Target, a CdiI immunity protein domain-containing protein from Bacteroidales: MNSDLLFYLFNDFIGGADDDNLSMKYLNLDLNDSCSLRKFICDEIKPFFEAHFSLAQKEELYAFLLKLESGEIKLDVNEFENQLFPFNTPNNLHGFYKIIRNVLYE

Starting binder, an antibody Fv: VH: EVQLVESGGGLVQPGGSLRLSCAASGYTFGYREVHWVRQAPGKGLEWVGYNTALVDYSNYNEKFKGRFTISSDKSKNTAYLQMNSLRAEDTAVYYCSRESVDGALDYWGQGTLVTVSS VL: DIQMTQSPSSLSASVGDRVTITCRASQAINDQLAWYQQKPGKAPKLLIYSASSLHTGVPSRFSGSGSGTDFTLTISSLQPEDFATYYCQEYYSLPPTFGQGTKVEIK

Backbone model:
């Protein structure tokens, strides 16, 4: 499994993100609100995904997200979900990864 | 005009097998989960499982694991529910439904009746 | 598994009435709840997703509210075509689960 594609996809929001204006735009966004999460992924993540992912990378990510959604794979607590700046940590990883996958593969 | 059409229902004896088909059209088949949901006569809705055809991945209600298998054929835009070791309590209308980008089941087929009776 | 409890299990109402159906989850499910309408002999139809968002083509007399554990479907002025059974469904986790249904009948 390759979590590197998740970090690549969310590069602008990982750790101390370099774009202060982008961080301030989303300072109060709640990742547990499905409508807000869908809009965020559609506006900020999907364009990068479509521009920079090959077909093979898209299929690899699809399978990886499915396994995260089902709980077949779990990332370490200090991995991806806890590094998304400026956001809160999602309280339901099944729903979180499902929304990401559904928006990206629309 | 998204359409889902179930077929393959019928009368079968206890212990028998049956394969249901769900022919899909009007959308990119591989990207969306196709769910199987059943409804026994006069009862509510019960989730059976789903498949997504892009990578042929399935997930099941534990109640049916080992007896039911969900699969797909992306080249035919068709999902399948293989039911084995059928019991009287499996008598139900079986629906296939597409999961929307929002997570809900936004399109449903008409259903196909499975009757398990001696 | 999450348990979804609907109430009432049935109700009788007249055309024009305001109808309220509730659905309670056994644990918090954020806003990840759908409402379906089912008429006899027909497949369910999606009404509401994400607790409060109206599905395309659904009349505005239908509305949904709630988050966490307590959710409500409201029909502001019941029409003859609204006599049906209504189901809530959570998609917060696997397996997704349905409520037992609420049958709305003509008074």
């Amino acid at each position: 499994m390759n979590s590197d594609l998740l970090f690549y996809l969310f590069n602008d929001f990982i750790g101390g993100a370099d774009d202060d204006n982008l961080s301030m735009k989303y300072l109060n966004l709640d990742l547990n609100d499905s409508c807000s999460l869908r809009k965020f992924i559609c506006d900020e993540i999907k364009p990068f995904f479509e521009a920079h992912f090959s077909l093979a990378q898209k299929e690899e990510l699809y399978a990886f997200l499915l396994k995260l959604e089902s709980g077949e794979i779990k990332l370490d607590v200090n991995e991806f979900e806890n590094q998304l700046f400026p956001f809160n940590t999602p309280n339901n990883l099944h729903g979180f990864y499902k929304i990401i996958r559904n928006v990206l593969y629309e | 005009e998204v359409q889902l059409v179930e077929s393959g229902g019928g009368l079968v004896q206890p212990g028998g097998s049956l394969r249901l088909s769900c022919a899909a059209s009007g959308y990119t088949f591989g990207y969306r989960e196709v769910h199987w949901v059943r409804q026994a006569p006069g009862k509510g809705l019960e989730w059976v499982g789903y498949n997504t055809a892009l990578v042929d991945y399935s997930n099941y209600n534990e109640k049916f694991k080992g007896r039911f298998t969900i699969s797909s054929d992306k080249s035919k835009n068709t999902a399948y529910l293989q039911m084995n070791s059928l019991r009287a309590e499996d008598t139900a209308v079986y629906y296939c439904s597409r999961e929307s980008v929002d997570g809900a089941l936004d399109y449903w087929g008409q259903g196909t009746l499975v009757t398990v009776s001696s | 598994d999450i348990q979804m409890t609907q109430s009432p299990s049935s109700l009788s109402a007249s055309v024009g009435d305001r109808v309220t159906i509730t659905c309670r989850a056994s644990q918090a499910i954020n806003d990840q709840l759908a409402w379906y309408q089912q008429k006899p002999g027909k497949a369910p139809k999606l009404l509401i997703y994400s607790a409060s968002s109206l599905h395309t083509g659904v009349p505005s007399r239908f509305s949904g509210s709630g988050s966490g554990t307590d959710f409500t479907l409201t029909i502001s002025s019941l029409q003859p075509e609204d006599f049906a059974t209504y189901y809530c469904q959570e998609y917060y986790s696997l397996p997704p689960t349905f409520g037992q249904g609420t049958k709305v009948e003509i008074k």

The site spans target helices carrying R38, Y62, L66, K98 and N102, along with loops around N92 and Y105. The heavy chain meets the Y62 and K98 regions, while the light chain sits near S34 and N92. Binder residues carry H: for the heavy chain or L: for the light chain, and target residues have no prefix. Numbering runs sequentially along each chain.

Every structure and every effect on binding described here comes from computation, with no experiment behind it. Each step changes the current lead, at first the starting design, and is judged against it.

## Step 1: Both chains

H:L54 rests on E59 and Y62, and H:Y57 lies on L66 and hydrogen-bonds to S70 and E72. H:R32 grazes Y62 and E106, while framework residue L:Y49 has no stable contact. Do H:R32L, H:L54Y, H:Y57R and L:Y49F together leave binding unchanged?

No, predicted binding goes down, and the set is dropped. H:Y54 adds Y105, while H:L32 and L:F49 make no lasting contact. H:R57 stays on L66 and pairs with E72 but lies against positive K67. That repulsion may contribute, though no change is tested alone.

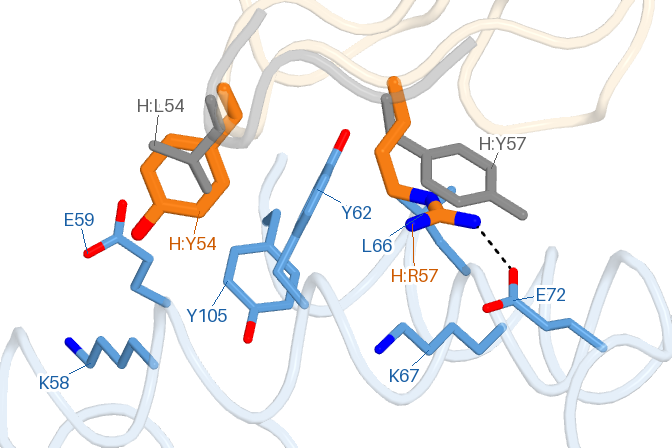
H:Y57R and H:L54Y near E59, Y62, K67 and E72, with old side chains gray, new ones orange and target residues blue. Each close-up shows one of several predicted models, with close polar atoms joined by dashes; the discussion ignores those that don't recur across predictions.

## Step 2: Serine at H:52

In CDR-H2, H:T52 sits against Y62 and L66. Is binding up, down or flat after H:T52S?

Flat, by prediction, so threonine stays. Serine lacks a methyl group and only brushes those residues. Polar contacts shift elsewhere, with H:E33 gaining a hydrogen bond to Y62 and losing its salt bridge to K98, so gains and losses may cancel.

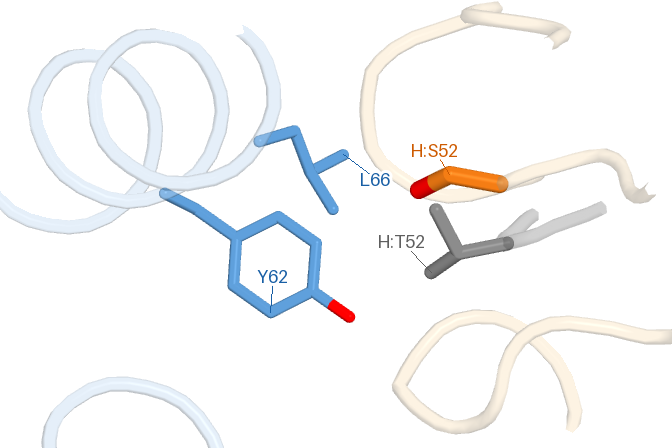
H:T52S beside target Y62 and L66.

## Step 3: Isoleucine at H:99

In CDR-H3, H:E99 lies against K98, forms a salt bridge with it and hydrogen-bonds to N102. How does H:E99I alter the way the binder recognises the target?

Predicted recognition is about the same, and the change is not kept. Isoleucine still touches K98, the H:S100 backbone bonds to N102, and H:V101 reaches R38 and V103. The salt bridge therefore seems replaceable.

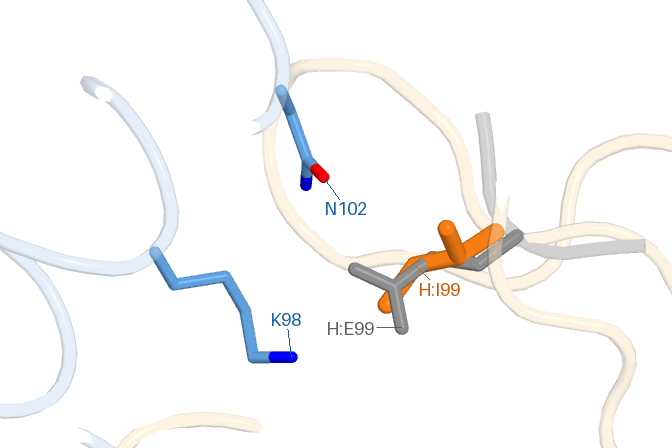
H:E99I beside target K98 and N102.

## Step 4: Methionine at H:57

H:Y57, in CDR-H2, covers L66 and hydrogen-bonds to S70 and E72. Gain, loss or no change from H:Y57M?

A large predicted loss, so tyrosine stays. The binder can no longer be placed reliably on the target, leaving the new contacts unknown. Flexible methionine may be a poor substitute for a broad, rigid ring.

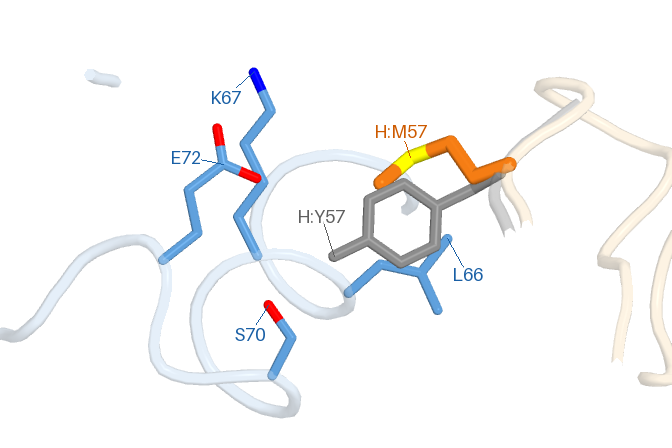
H:Y57M with target L66, K67, S70 and E72.

## Step 5: Lysine at L:93

In CDR-L3, L:S93 only skims target H94. Does L:S93K leave binding unchanged?

Yes, predicted binding is essentially unchanged, and serine remains. The longer lysine leans on H94, and L:N30 and L:Y92 gain hydrogen bonds, but H:R32 comes near the like charge of R101. The extra contacts apparently bring no net benefit.

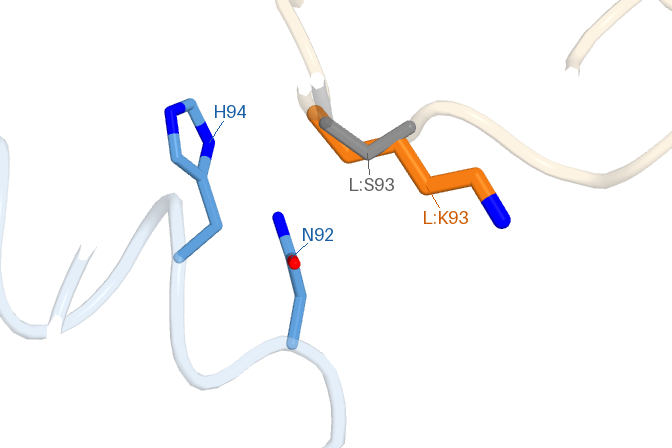
L:S93K near target N92 and H94.

## Step 6: Lysine at H:99

H:E99K reverses the charge of the glutamate that pairs with K98 and bonds to N102. Does binding go up, go down or stay flat?

Predicted binding goes far down, and the change is discarded. No trustworthy arrangement of the complex emerges. Since neutral isoleucine is tolerated, the likely trouble is the added positive charge near target K98 and R101.

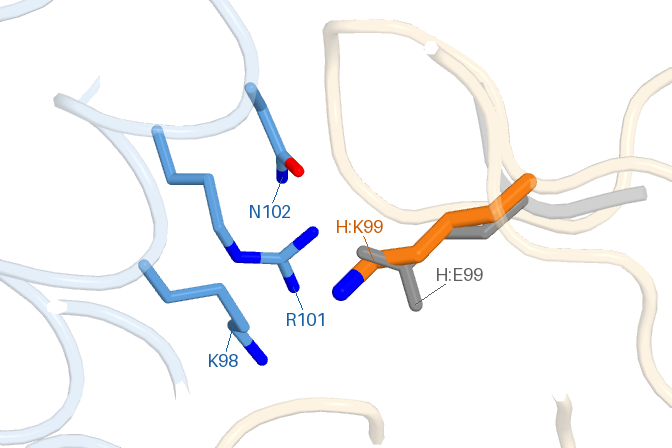
H:E99K with target K98, R101 and N102.

## Step 7: CDR-H1 and CDR-L3

H:Y31 touches Y105 and bonds to Y62 through its backbone, while H:E33 pairs with K98 and R101 near negative E69. L:Y92 holds N92 through packing and a backbone hydrogen bond, and L:L94 meets S70 and H94. How do H:Y31L, H:E33N, L:Y92D and L:L94F alter recognition?

Modelled recognition worsens greatly, and none is kept. There is no dependable structure to inspect. Removing two tyrosine rings and a paired charge may weaken several anchors at once, but the blame cannot be divided.

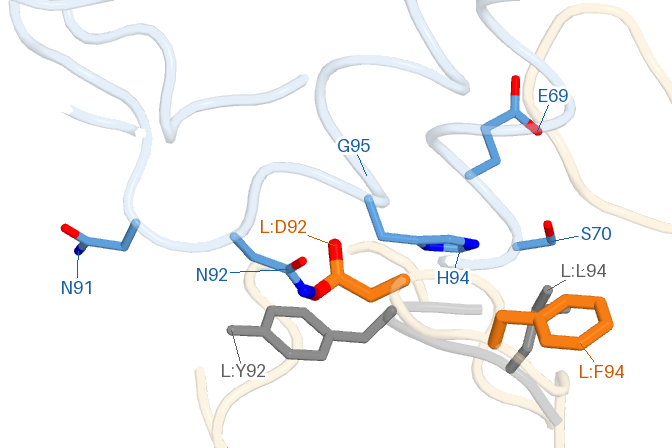
L:Y92D and L:L94F near target S70, N91, N92 and H94.

## Step 8: Leucine at H:99

The current lead still has H:E99, with its salt bridge to K98 and hydrogen bond to N102. Gain, loss or no change from H:E99L?

A predicted gain, and H:E99L is carried forward. Leucine only grazes K98 and N102, so the contacts do not explain the result. It may avoid the cost of stripping water from a charged group, but isoleucine gives no such gain, so shape probably matters too.

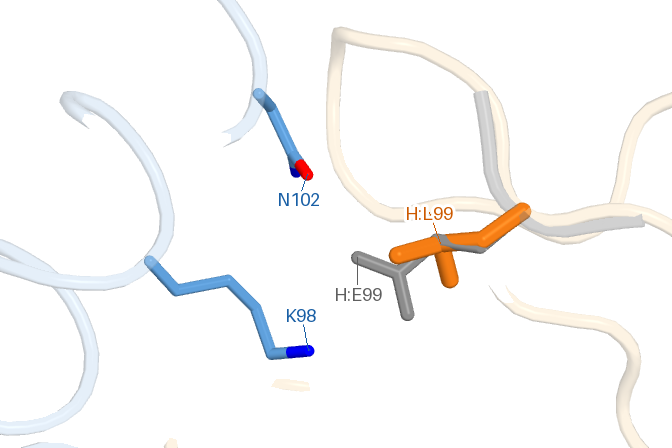
H:E99L beside target K98 and N102.

## Step 9: Three loops

H:R32 brushes Y62, L:N30 hydrogen-bonds to N91, L:Y92 packs against and bonds to N92, and L:S93 skims H94. Do H:R32T, L:N30D, L:Y92R and L:S93Y leave binding unchanged?

No, predicted binding falls sharply, and the set is rejected. L:R92 and L:Y93 both engage N92 and H94, while H:T32 finds no stable partner. L:D30 bonds to S34 but sits near negative D33, and H:D102 loses its hold on R38. Either could hurt, though the changes are not separated.

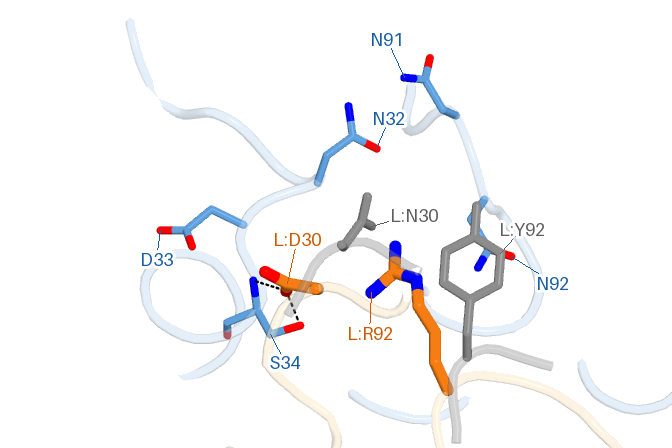
L:Y92R and L:N30D near target D33, S34, N91 and N92.

## Step 10: Arginine at H:101

In CDR-H3, H:V101 rests against E106, the last residue of the target sequence. Is binding up, down or flat after H:V101R?

Down, by prediction, so valine stays. Arginine forms a salt bridge with E106, which H:Y31 now also touches. A charge pair at a chain end may repay too little of the cost of confining and dehydrating a long side chain.

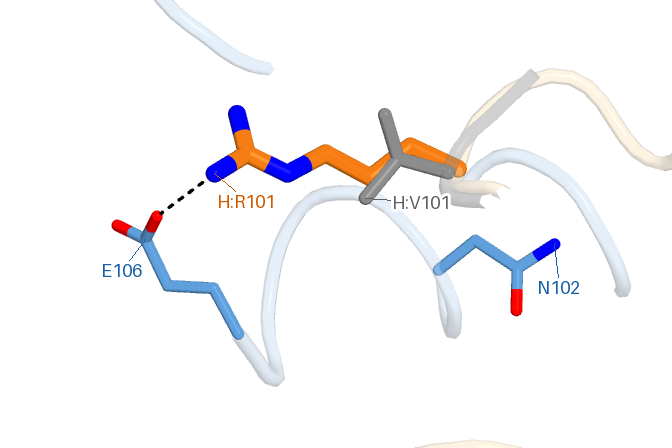
H:V101R with target N102 and E106.

## Step 11: Proline at H:55

H:V55, in CDR-H2, nestles against Y62 and A63. How does H:V55P alter recognition of the target?

Predicted recognition becomes far worse, and the change is dropped. The binder's position is too uncertain to read contacts from. Proline restricts the backbone and removes its amide hydrogen, which may distort the loop facing Y62.

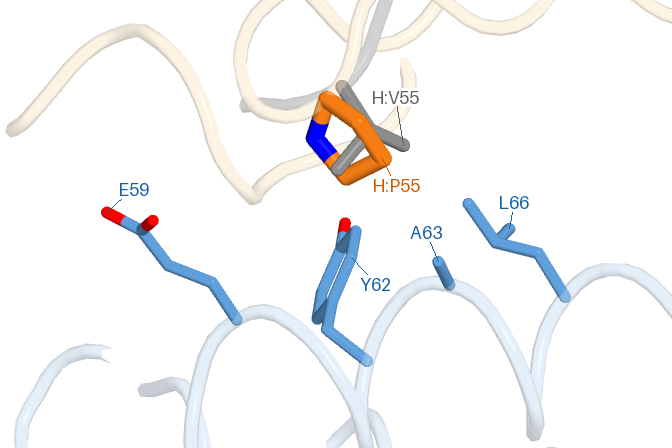
H:V55P with target E59, Y62, A63 and L66.

## Step 12: Aspartate at H:59

Further along CDR-H2, H:N59 makes only glancing contact with S70. Gain, loss or no change from H:N59D?

No real change is predicted, and asparagine remains. Aspartate has no lasting target contact, and H:Y57 loses its hydrogen bonds to S70 and E72. This suggests that the tyrosine's ring matters more than those bonds.

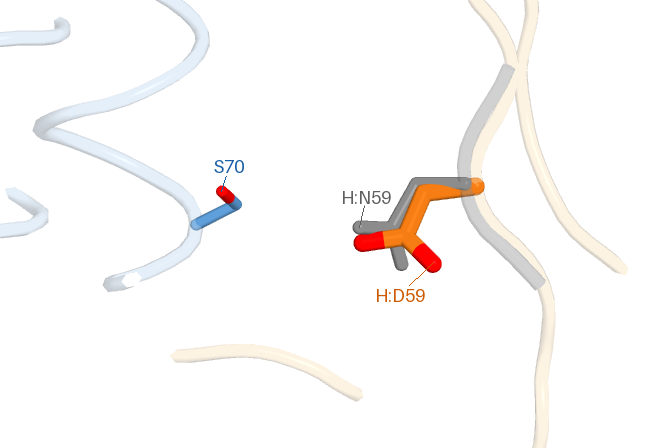
H:N59D beside target S70.

## Step 13: Leucine at H:103

H:G103, in CDR-H3, has no side chain and scarcely reaches N102. Does H:G103L leave binding unchanged?

No, predicted binding goes up, and H:G103L joins H:E99L in the current lead. Leucine settles against K98, I99 and N102. It probably fills space that glycine leaves empty, covering nonpolar I99 and the hydrocarbon stretch of K98. Even a charged target residue can offer surface for packing.

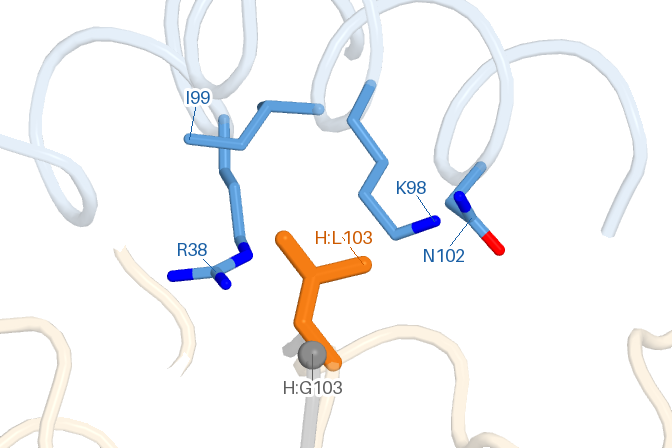
H:G103L with target R38, K98, I99 and N102.

## Step 14: Isoleucine at H:102

Next door, H:D102 holds R38 through a salt bridge and a backbone hydrogen bond. Up, down or flat: where is binding after H:D102I?

Flat in the computed result, so the change is not adopted at this step. Isoleucine lies along R38, and H:R32 gains a hydrogen bond to the backbone of N102. These contacts seem to offset the lost charge pair.

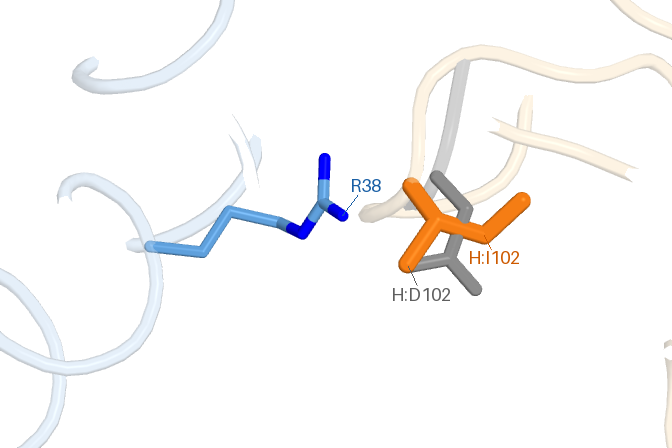
H:D102I beside target R38.

## Step 15: Four loops

H:R32 bonds to the backbone of Y105, H:L54 rests on E59 and Y62, H:L99 grazes K98 and N102, and L:Q32 bonds to N92. How do H:R32W, H:L54N, H:L99F and L:Q32Y alter recognition?

Recognition is predicted to worsen severely, and the current lead stands. The complex takes no reliable form. Three new aromatic side chains may crowd the interface while asparagine gives up nonpolar packing, but no single cause can be identified.

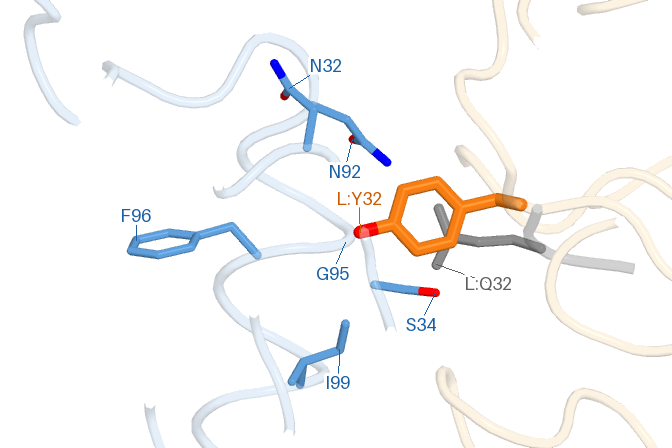
L:Q32Y near target S34, N92, F96 and I99.

## Step 16: CDR-H1, CDR-H3 and CDR-L3

H:Y31 contacts Y62 and Y105, H:R32 bonds to the Y105 backbone, H:L103 covers K98, I99 and N102, and L:L94 rests on H94. Gain, loss or no change from H:Y31W, H:R32K, H:L103D and L:L94V?

A predicted loss, so all are discarded. H:W31 adds E106, while H:K32 only brushes E106 and L:V94 hardly reaches H94. H:D103 pairs with R38, touches K98 and bonds to N102, but leaves I99. Lost nonpolar packing may outweigh the new polar contacts, although no change is isolated.

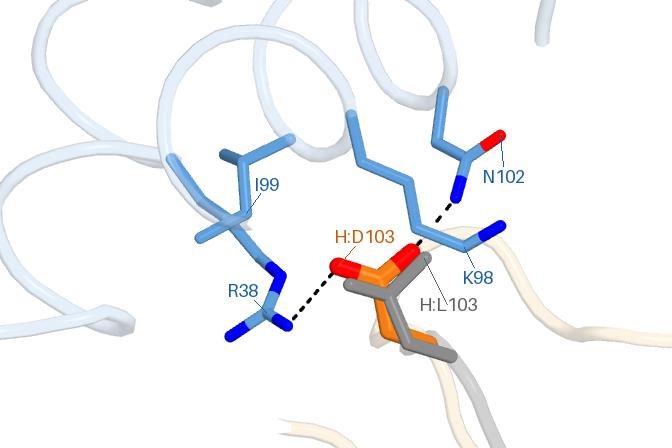
H:L103D with target R38, K98, I99 and N102.

## Step 17: Returning to H:101

H:V101 still lies against E106, now in a loop that carries H:L103. Does H:V101R leave binding unchanged in this setting?

No, predicted binding goes down again, and valine is retained. The salt bridge to E106 reappears, as does the contact between H:Y31 and E106. The repeat suggests that arginine suits this position poorly whether H:103 is glycine or leucine.

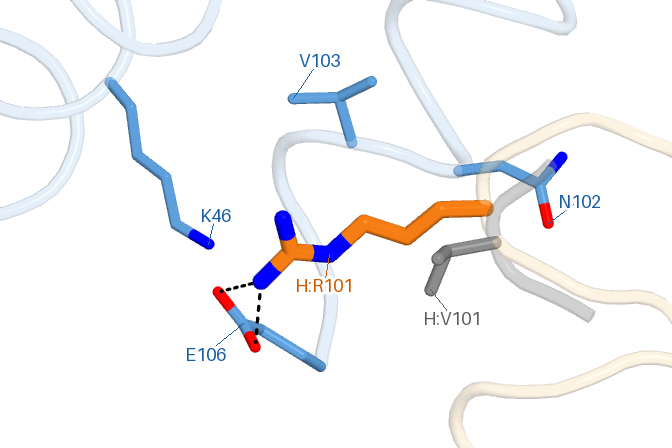
H:V101R with target K46, N102, V103 and E106.

## Step 18: CDR-H2, CDR-H3 and CDR-L3

H:V55 touches Y62, and H:D102 has its salt bridge and backbone bond to R38. L:Y91 skims H94, while L:P95 has no stable target contact. Is binding up, down or flat after H:V55T, H:D102I, L:Y91N and L:P95S?

Up, by prediction, and all four are kept. H:T55 meets Y62, A63 and L66, and H:I102 lies on R38, though H:T52 loses its bond to Y62 and its contact with L66. Neither L:N91 nor L:S95 holds the target. Since H:D102I alone is neutral, the gain may come from broader packing at H:55, an altered CDR-L3 or the combination.

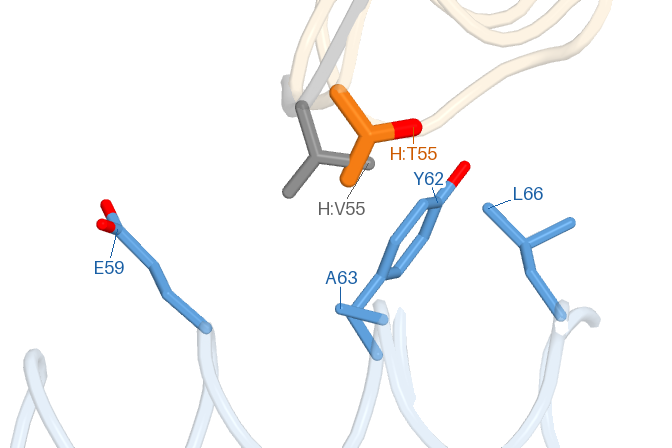
H:V55T with target E59, Y62, A63 and L66.

## Which design comes out best?

The best design carries H:V55T, H:E99L, H:D102I, H:G103L, L:Y91N and L:P95S. It is predicted to bind far better than the start, and its interface is modelled with confidence.

Its sequence: VH: EVQLVESGGGLVQPGGSLRLSCAASGYTFGYREVHWVRQAPGKGLEWVGYNTALTDYSNYNEKFKGRFTISSDKSKNTAYLQMNSLRAEDTAVYYCSRLSVILALDYWGQGTLVTVSS VL: DIQMTQSPSSLSASVGDRVTITCRASQAINDQLAWYQQKPGKAPKLLIYSASSLHTGVPSRFSGSGSGTDFTLTISSLQPEDFATYYCQENYSLSPTFGQGTKVEIK

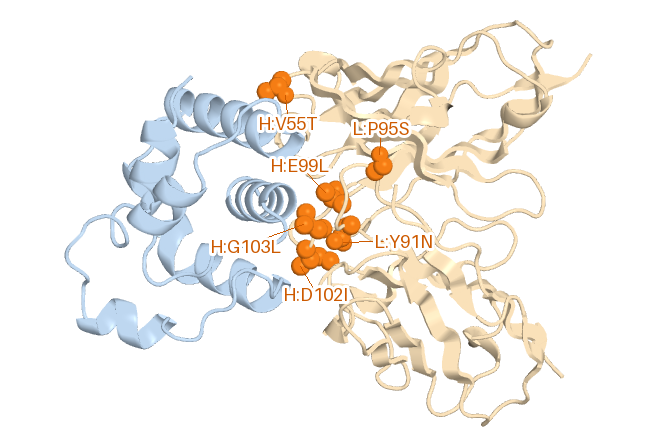
The whole final complex, with the target pale blue, the binder pale orange and side chains that differ from the start as orange spheres.

## What does this target want from a binder?

The predictions favor a largely nonpolar CDR-H3, despite the charged surface it faces. The clearest evidence is for leucine at H:99 and at H:103, the latter covering K98, I99 and N102. Valine is preferred to arginine at H:101, while H:102 can meet R38 with either aspartate or isoleucine.

Around Y62 and L66, they favor tyrosine at H:57 and a small branched residue at H:55, alongside H:L54 and threonine or serine at H:52. The best design also keeps H:Y31 on Y105, H:E33 paired with K98 and R101, L:Y92 on N92, L:L94 on H94, and polar CDR-L1 residues bonding to S34, N91 and N92, although none of these is tested alone.

The predictions argue against lysine at H:99, arginine at H:101, proline at H:55 and methionine at H:57. On this target, a new salt bridge is a poor guide to predicted binding, and a well-fitted aliphatic side chain in CDR-H3 can match or beat one.